# Designing a minibinder for a plasmid stabilization protein

The target was a plasmid stabilization system protein from Bacteroidota. Its binding site spanned helices, strands and loops, mixing hydrophobic patches with charged side chains. Every structure and binding outcome described here was computed rather than measured.

Target sequence: MYNSEILPFAKKDISEAASWYNSKEKGLGNRFIQAVRNKVMLIRQNPKISSIRYDTVQTAVLDIFPFMIHYTVDDFKKIVIIVGVFHTSLDPGRWTKRK

Starting minibinder, 94 residues: MKREKAIEILRKLLKVLKNPEFNPREVEKIAEEFEPLIEEMRDVEDKKERQDYYDAIALKSFVKLAIENGGKGYGAFRGYLRRHAKLFLEMLEQ

The two are predicted to dock like this:
Amino acid sequence: MYNSEILPFAKKDISEAASWYNSKEKGLGNRFIQAVRNKVMLIRQNPKISSIRYDTVQTAVLDIFPFMIHYTVDDFKKIVIIVGVFHTSLDPGRWTKRK
Amino acid sequence: MKREKAIEILRKLLKVLKNPEFNPREVEKIAEEFEPLIEEMRDVEDKKERQDYYDAIALKSFVKLAIENGGKGYGAFRGYLRRHAKLFLEMLEQ
């Protein structure tokens, strides 16, 4: 099982999304954080389950929430690096077919 | 030093990202300036330096995402890029 590191930007992404969900319904932000934790655990168990989406970055969709985890894998250090967690609509490639 | 180079590149990127009508190739050229810096930082073991290394990789990769399909999604993604670059710059200047 790989270790995980969550970059400062990804931590901020998670915190901001959780705060937003809490503003919509009490406790919903905690459910969002748990969905992130659960998906990160799955990624740690099998980092290659997703193909590369762009450059060196792979993505995984959260359960229930319309957010994606963007991560890169360091196979030498056996580390999964969480580089971003943002809404699926923010990913430019999801809007159009690849050229 | 590598920190000073990263700060310089980030300041250039932030200037370019202020313009919503930006040329995607211009942003890509600045992100490419990160390549030698990333190579210099590849083998760091210190946690803070490792985070800086992966922040640089992430930012370069996000630029590549933003310019896909002729930059169609750039307008929506520009704000995210700016916030990312700004926080990274702030952390380097500490």

In the starting model, binder helix 3 lay across the target's strands and reached the loop carrying target Arg53, Tyr54 and Asp55. Helix 4 met target Pro8, Phe9, Phe86 and Leu90. A script chose the mutations, and each trial was built on and compared with the best design so far, called the parent.

## Helix 3 and its neighbors

Trial 1 changed binder Ala58 to Ser in helix 3 and Glu68 to Ala in the following loop, and predicted affinity fell. Serine still touched target Val83, but the salt bridge from position 68 to target Arg53 disappeared. Either the lost charge pair or a hydroxyl against a nonpolar surface could have been responsible.

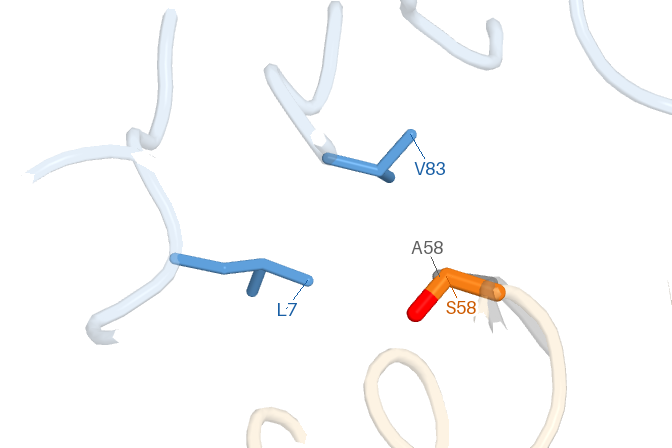
Ala58 to Ser beside target Leu7 and Val83, with the old side chain gray, the new one orange and target residues blue. Dashes in these pictures mark polar contacts in a single prediction; the description keeps to bonds found in a majority of the models.

In trial 2, binder Leu65 to Glu in helix 3 and Phe88 to Ile in helix 4 greatly reduced predicted binding. Leu65 had rested against target Tyr54 and Pro92, while Phe88 had no consistent partner. The variant could not be placed reliably, perhaps because a carboxylate suited that hydrophobic patch poorly.

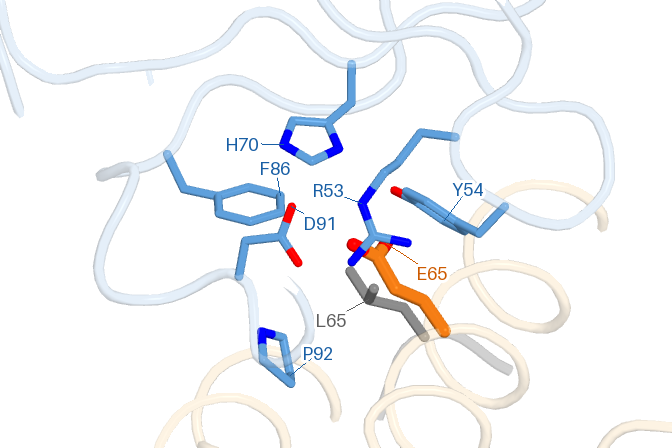
Leu65 to Glu, overlaid on the parent's pose near target Tyr54, Phe86 and Pro92.

Trial 3 paired binder Ser61 to Ile in helix 3 with Phe77 to Trp in helix 4, and predicted affinity decreased sharply. Ser61 had nestled against target Tyr54 and hydrogen-bonded to target Asp55; isoleucine, lacking a hydroxyl, met target Val57 instead. Tryptophan retained target Phe86 and Leu90 and added a hydrogen bond to the latter's backbone, making serine's loss the likelier cause.

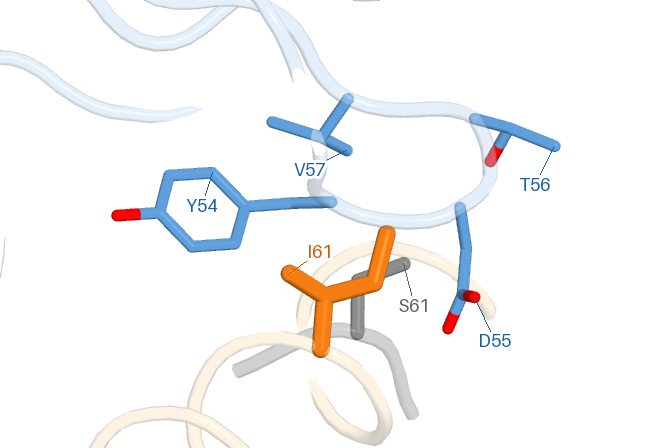
Ser61 to Ile beside target Tyr54, Asp55 and Val57.

With binder Glu68 to Trp in the loop and Gly73 to Val in helix 4, trial 4 underperformed in silico. Tryptophan exchanged the salt bridge to target Arg53 for a glancing touch on Thr96. Valine lost glycine's faint contact with target Pro92 and Trp95, apparently offering nothing in return.

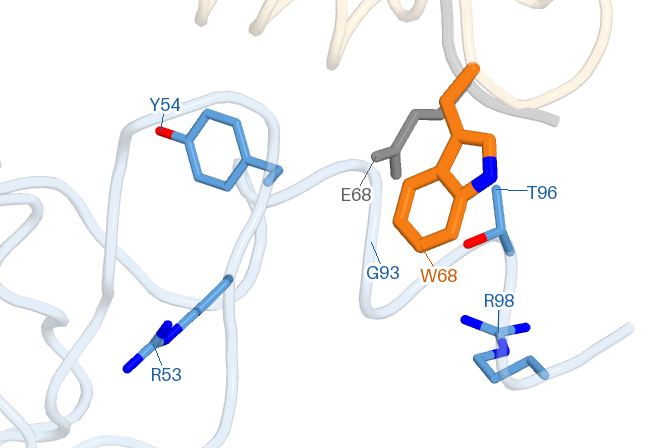
Glu68 to Trp near target Arg53 and Thr96.

Trial 5, binder Tyr54 to Glu and Leu65 to His in helix 3, was predicted to bind far more weakly. The tyrosine had covered target Leu7, Thr72 and Ile81 and hydrogen-bonded to Asp74, which glutamate might repel. Histidine also made a hydrophobic contact more polar, but no dependable arrangement emerged to check either idea.

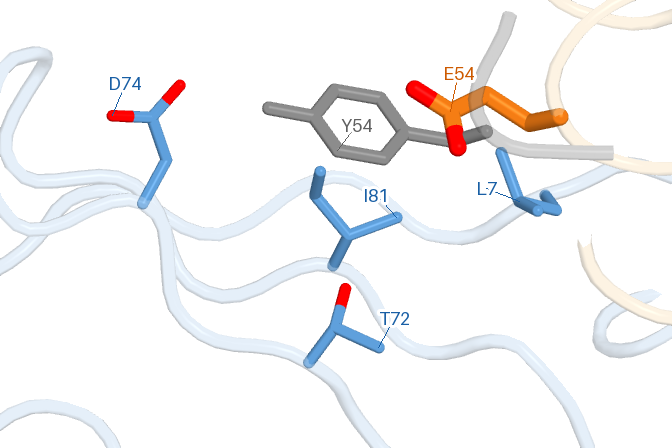
Binder Tyr54 to Glu with target Leu7, Thr72, Asp74 and Ile81.

Binder Ala58 to Met and Glu68 to Asp followed in trial 6, and predicted affinity fell steeply. The binder's placement became uncertain. Methionine may have crowded the space alanine occupied against target Val83, and the shorter aspartate may have struggled to reach target Arg53.

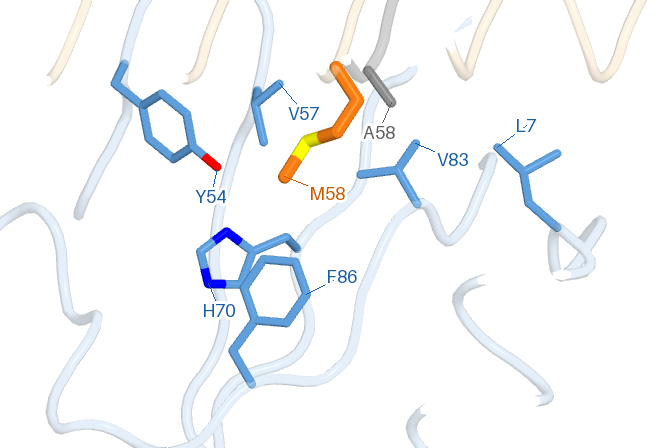
Ala58 to Met near target Leu7, Val83 and Phe86.

## Helices 3 and 4 around target Phe9 and Phe86

Trial 7 combined binder Ala66 to Tyr in helix 3 with Tyr80 to Phe in helix 4, and predicted binding was much reduced. Neither residue at 66 engaged the target consistently. Phe80 lay against target Phe9 and Phe86 but lacked the hydroxyl that had bonded to target Asp13. A new salt bridge from binder Arg83 to that aspartate apparently did not compensate.

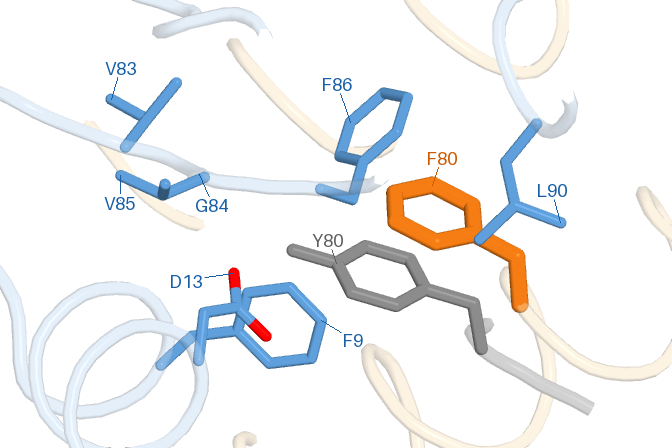
Tyr80 to Phe among target Phe9, Asp13, Phe86 and Leu90.

Trial 8 introduced binder Asp55 to Met in helix 3 and Gly73 to Leu in helix 4, and predicted affinity rose. Where aspartate had only grazed target Leu7 and Pro8, methionine settled against both and Phe9. Leucine reached target Leu90, while binder Ala58 and Leu59 also gained contact with target Phe9. Burying more nonpolar surface probably helped, though neither mutation was tested alone. Both were carried forward in the new parent.

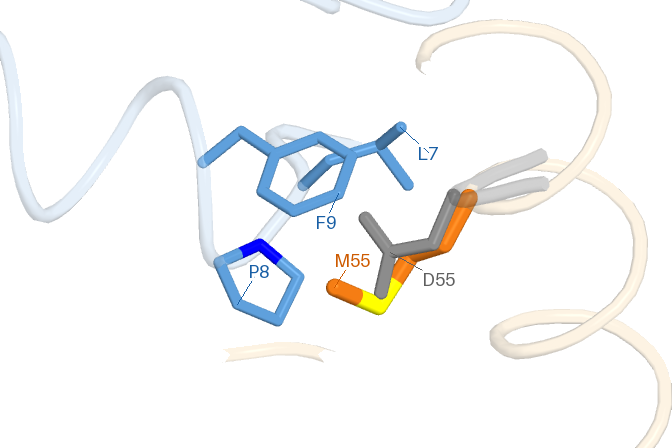
Binder Asp55 to Met beside target Leu7, Pro8 and Phe9.

In trial 9, binder Gln51 to Thr and Leu65 to Ala, both in helix 3, reduced predicted binding. Threonine kept glutamine's contact with target Pro8. Alanine still touched target Tyr54 but traded Phe86 for Pro92, and binder Glu68 lost its bridge to target Arg53, suggesting that leucine's bulk helped seat this region.

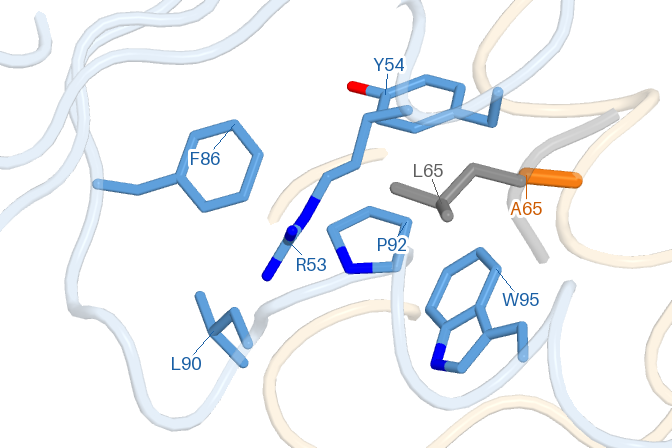
Leu65 to Ala near target Tyr54, Phe86 and Pro92.

Trial 10 changed binder Met55 to Phe and Leu65 to Met, and underperformed by a wide margin in silico. Position 55 lost target Leu7, position 65 lost target Phe86, and the salt bridges from binder Lys64 and Glu68 broke. Both replacements were hydrophobic, so shape seemed to matter too.

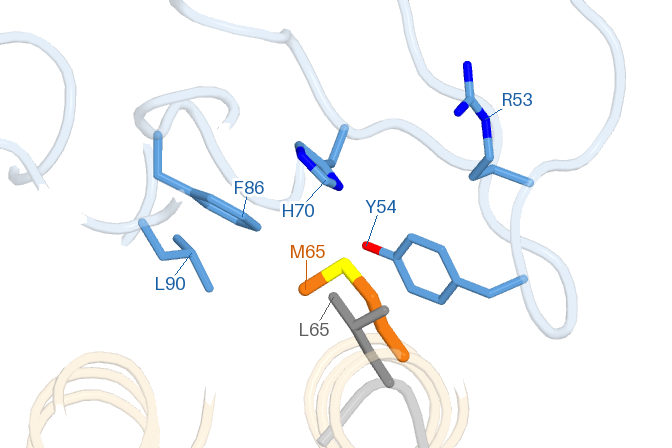
Leu65 to Met near target Arg53, Tyr54 and Phe86.

For trial 11, binder Ser61 to Arg came with Arg83 to Phe in helix 4, and predicted affinity decreased greatly. Arg61 sat near the similarly charged target Arg94, and target Asp55 lost its bonds to binder positions 60, 61 and 64. That disruption probably outweighed the new packing of Phe83 against target Lys12 and Glu16.

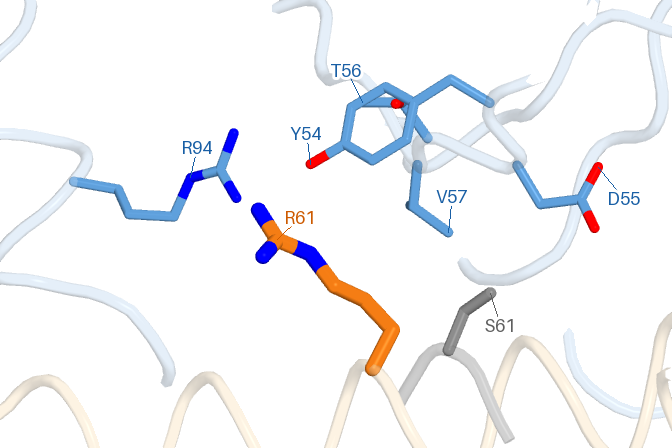
Ser61 to Arg with target Asp55, Val57 and Arg94.

Trial 12, binder Gln51 to Met and Phe77 to Lys, was predicted to bind more weakly. Methionine added target Glu5 and Leu7 to the existing Pro8 contact. Lysine, however, only skimmed target Leu90, where the aromatic ring had covered both it and Phe86, plausibly leaving that hydrophobic patch poorly filled.

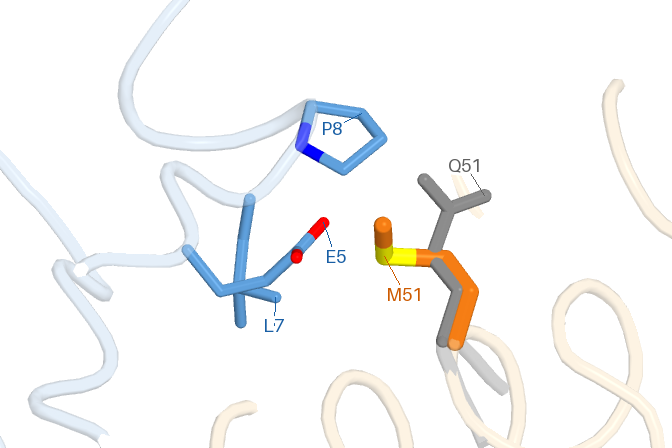
Gln51 to Met beside target Glu5, Leu7 and Pro8.

After binder Met55 to Glu and Glu68 to Gln in trial 13, predicted affinity fell. Glu55 hydrogen-bonded to the backbone of target Phe9 but left Pro8, and binder Ala58, Leu59 and Phe62 lost their packing on Phe9. Neutral Gln68 could not form a salt bridge with target Arg53, so either mutation may have contributed.

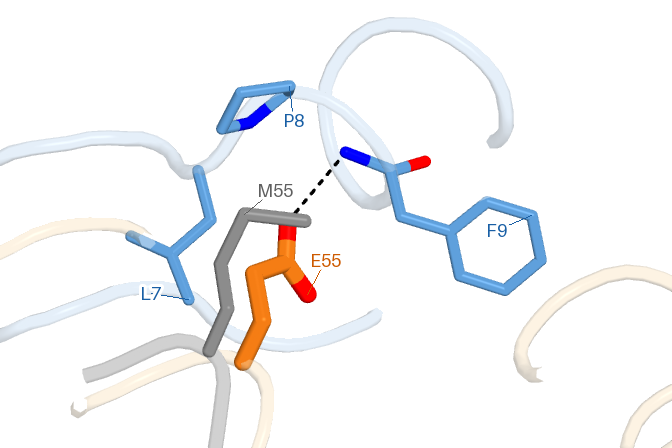
Met55 to Glu beside target Leu7, Pro8 and Phe9.

Trial 14 revisited binder Ser61 to Ile, now with Leu73 to Asn, and predicted binding was strongly reduced. Isoleucine again met target Val57 instead of Asp55, and binder Lys60 lost its salt bridge. Asparagine swapped packing on target Leu90 for a hydrogen bond to the backbone of Ser89. The repeat strengthened the suspicion that position 61 needed a small, polar side chain.

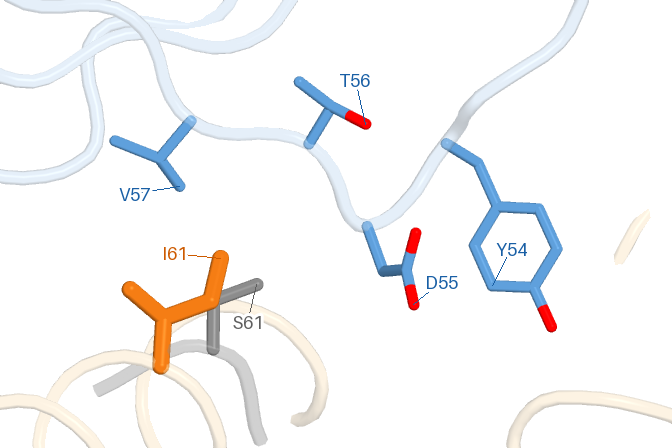
Ser61 to Ile with target Tyr54, Asp55, Thr56 and Val57.

## The target's strands and flanking loops

Trial 15 made the binder mutations Gln51 to Leu and Leu59 to Met in helix 3, and predicted binding improved. The old side chains had packed against target Pro8 and Phe9, respectively, whereas the new ones only brushed that region. Elsewhere, salt bridges appeared from binder Glu45 to target Lys77 and from binder Arg50 to target Asp74. A subtle shift in seating may have helped, since the mutated residues' own contacts did not explain the gain. This design became the parent.

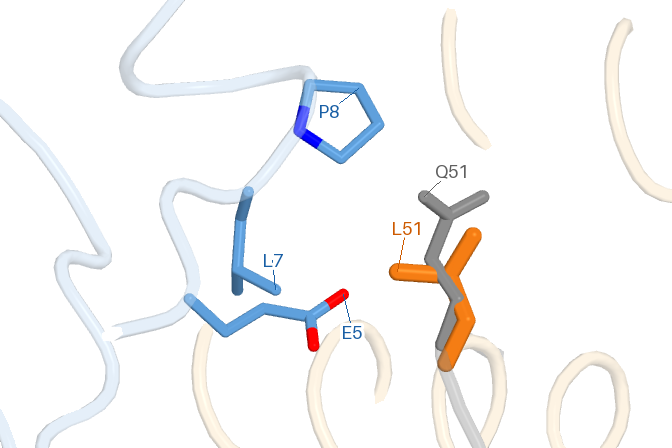
Gln51 to Leu beside target Glu5, Leu7 and Pro8.

With binder Tyr54 to Gln and Ala58 to Ser, trial 16 underperformed in silico. Glutamine kept target Leu7 and Ile81 but lost the hydrogen bond to Asp74, and the newly gained salt bridges vanished. Serine preserved alanine's contacts with target Phe9 and Val83, pointing tentatively to the missing tyrosine.

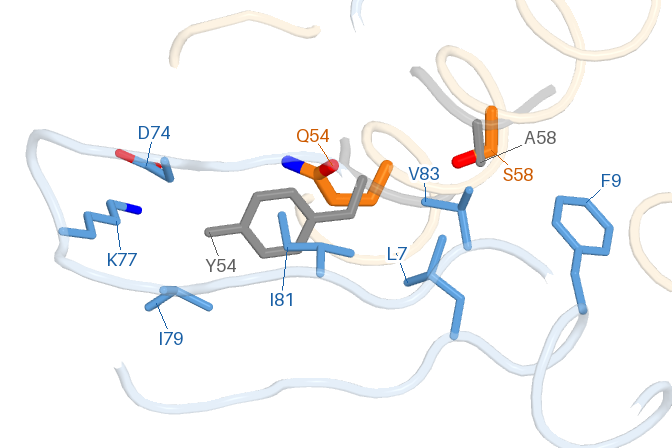
Binder Tyr54 to Gln and Ala58 to Ser near target Leu7, Asp74, Ile81 and Val83.

Trial 17 changed binder Glu45 to Phe in the loop before helix 3 and Arg50 to Trp within that helix, and predicted affinity fell sharply. The aromatic rings removed the charges that had paired with target Lys77 and Asp74. The complex could not be modeled with confidence, leaving lost attraction and added bulk as possible causes.

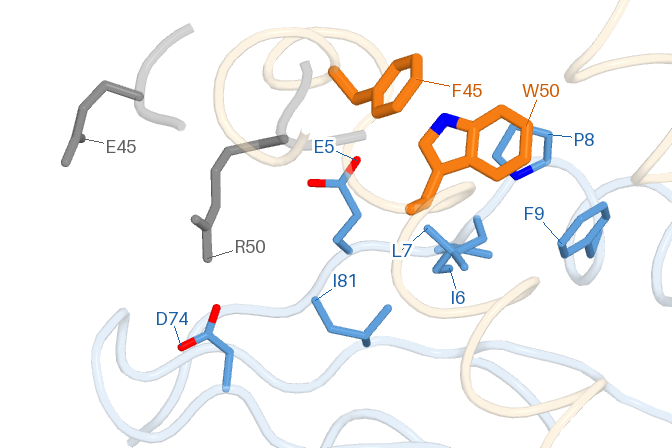
Arg50 to Trp and Glu45 to Phe, overlaid on the parent's pose near target Glu5, Leu7 and Asp74.

In trial 18, binder Tyr54 to Arg and Phe77 to Trp decreased predicted affinity. Arginine formed salt bridges with target Glu5 and Asp74, and tryptophan again bonded to the backbone of target Leu90. Yet binder Met55 lost target Leu7, and binder Lys60 and Ser61 lost their bonds to target Asp55. The local gains seemed to come at the expense of the wider fit.

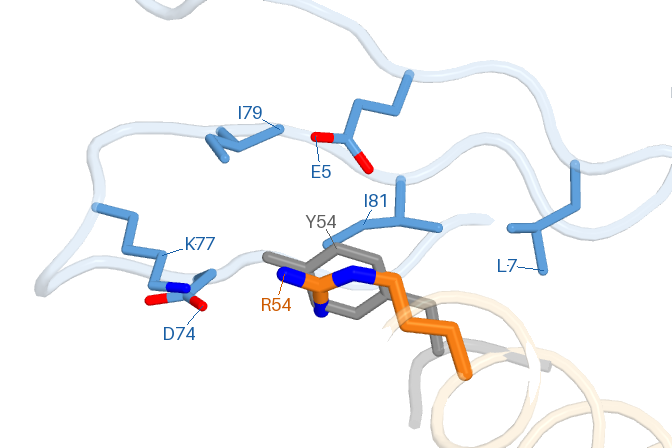
Binder Tyr54 to Arg among target Glu5, Leu7, Asp74 and Ile81.

Trial 19, binder Glu45 to Trp and Phe77 to Ile, was predicted to bind much more weakly. Tryptophan leaned on target Phe76 and Lys77 in place of a salt bridge, while isoleucine lost target Phe86 and scarcely reached Leu90. Binder Arg50 and Glu68 also lost their bridges, so poorer packing and weaker charge pairing may both have counted.

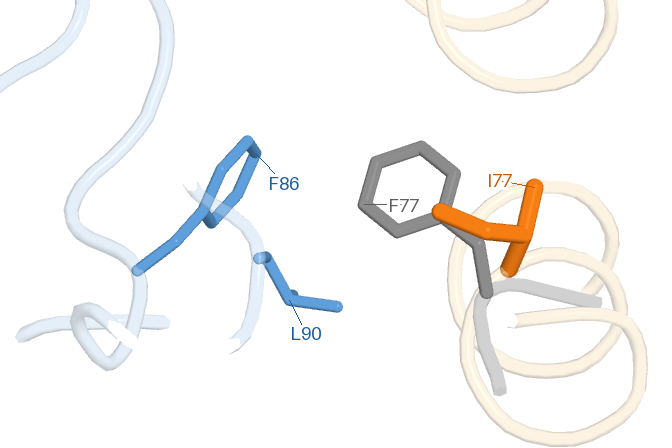
Binder Phe77 to Ile beside target Phe86 and Leu90.

## The whole interface

The best design came from trial 15 and carried binder Gln51 to Leu, Asp55 to Met, Leu59 to Met and Gly73 to Leu. It was predicted to bind far more tightly than the starting design, with a confidently modeled interface.

Final sequence: MKREKAIEILRKLLKVLKNPEFNPREVEKIAEEFEPLIEEMRDVEDKKERLDYYMAIAMKSFVKLAIENGGKLYGAFRGYLRRHAKLFLEMLEQ

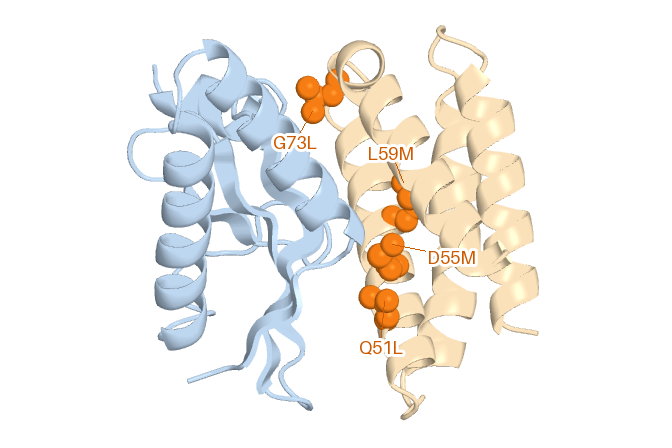
The final complex, with the target pale blue, the binder pale orange and side chains that differ from the start as orange spheres.

Because mutations came in pairs, preferences at single positions remained inferences. The predictions favored well-fitted hydrophobic side chains on the binder: Met55 against target Leu7, Pro8 and Phe9, a small Ala58 against target Val83, Leu65 against target Tyr54 and Phe86, and Phe77 over target Phe86 and Leu90. Binder Leu73 extended this surface to target Pro92, while Leu51 and Met59 were favored together despite making little direct contact.

Around that surface, the predictions favored hydroxyl groups facing aspartates, with binder Tyr54, Ser61 and Tyr80 bonding to target Asp74, Asp55 and Asp13, respectively. They also favored complementary charges: binder Glu45 and Glu68 opposite target Lys77 and Arg53, binder Arg50 opposite target Asp74, and binder Lys60 and Lys64 opposite target Asp55.

By these predictions, the changes to avoid in the binder were extra bulk at 58 or 61, charge at 55, 65 or 77, and removal of those hydroxyls or salt bridges. Even hydrophobic swaps at 55, 65 and 77 accompanied weaker predicted binding, suggesting that this target called for a particular shape as well as matching chemistry.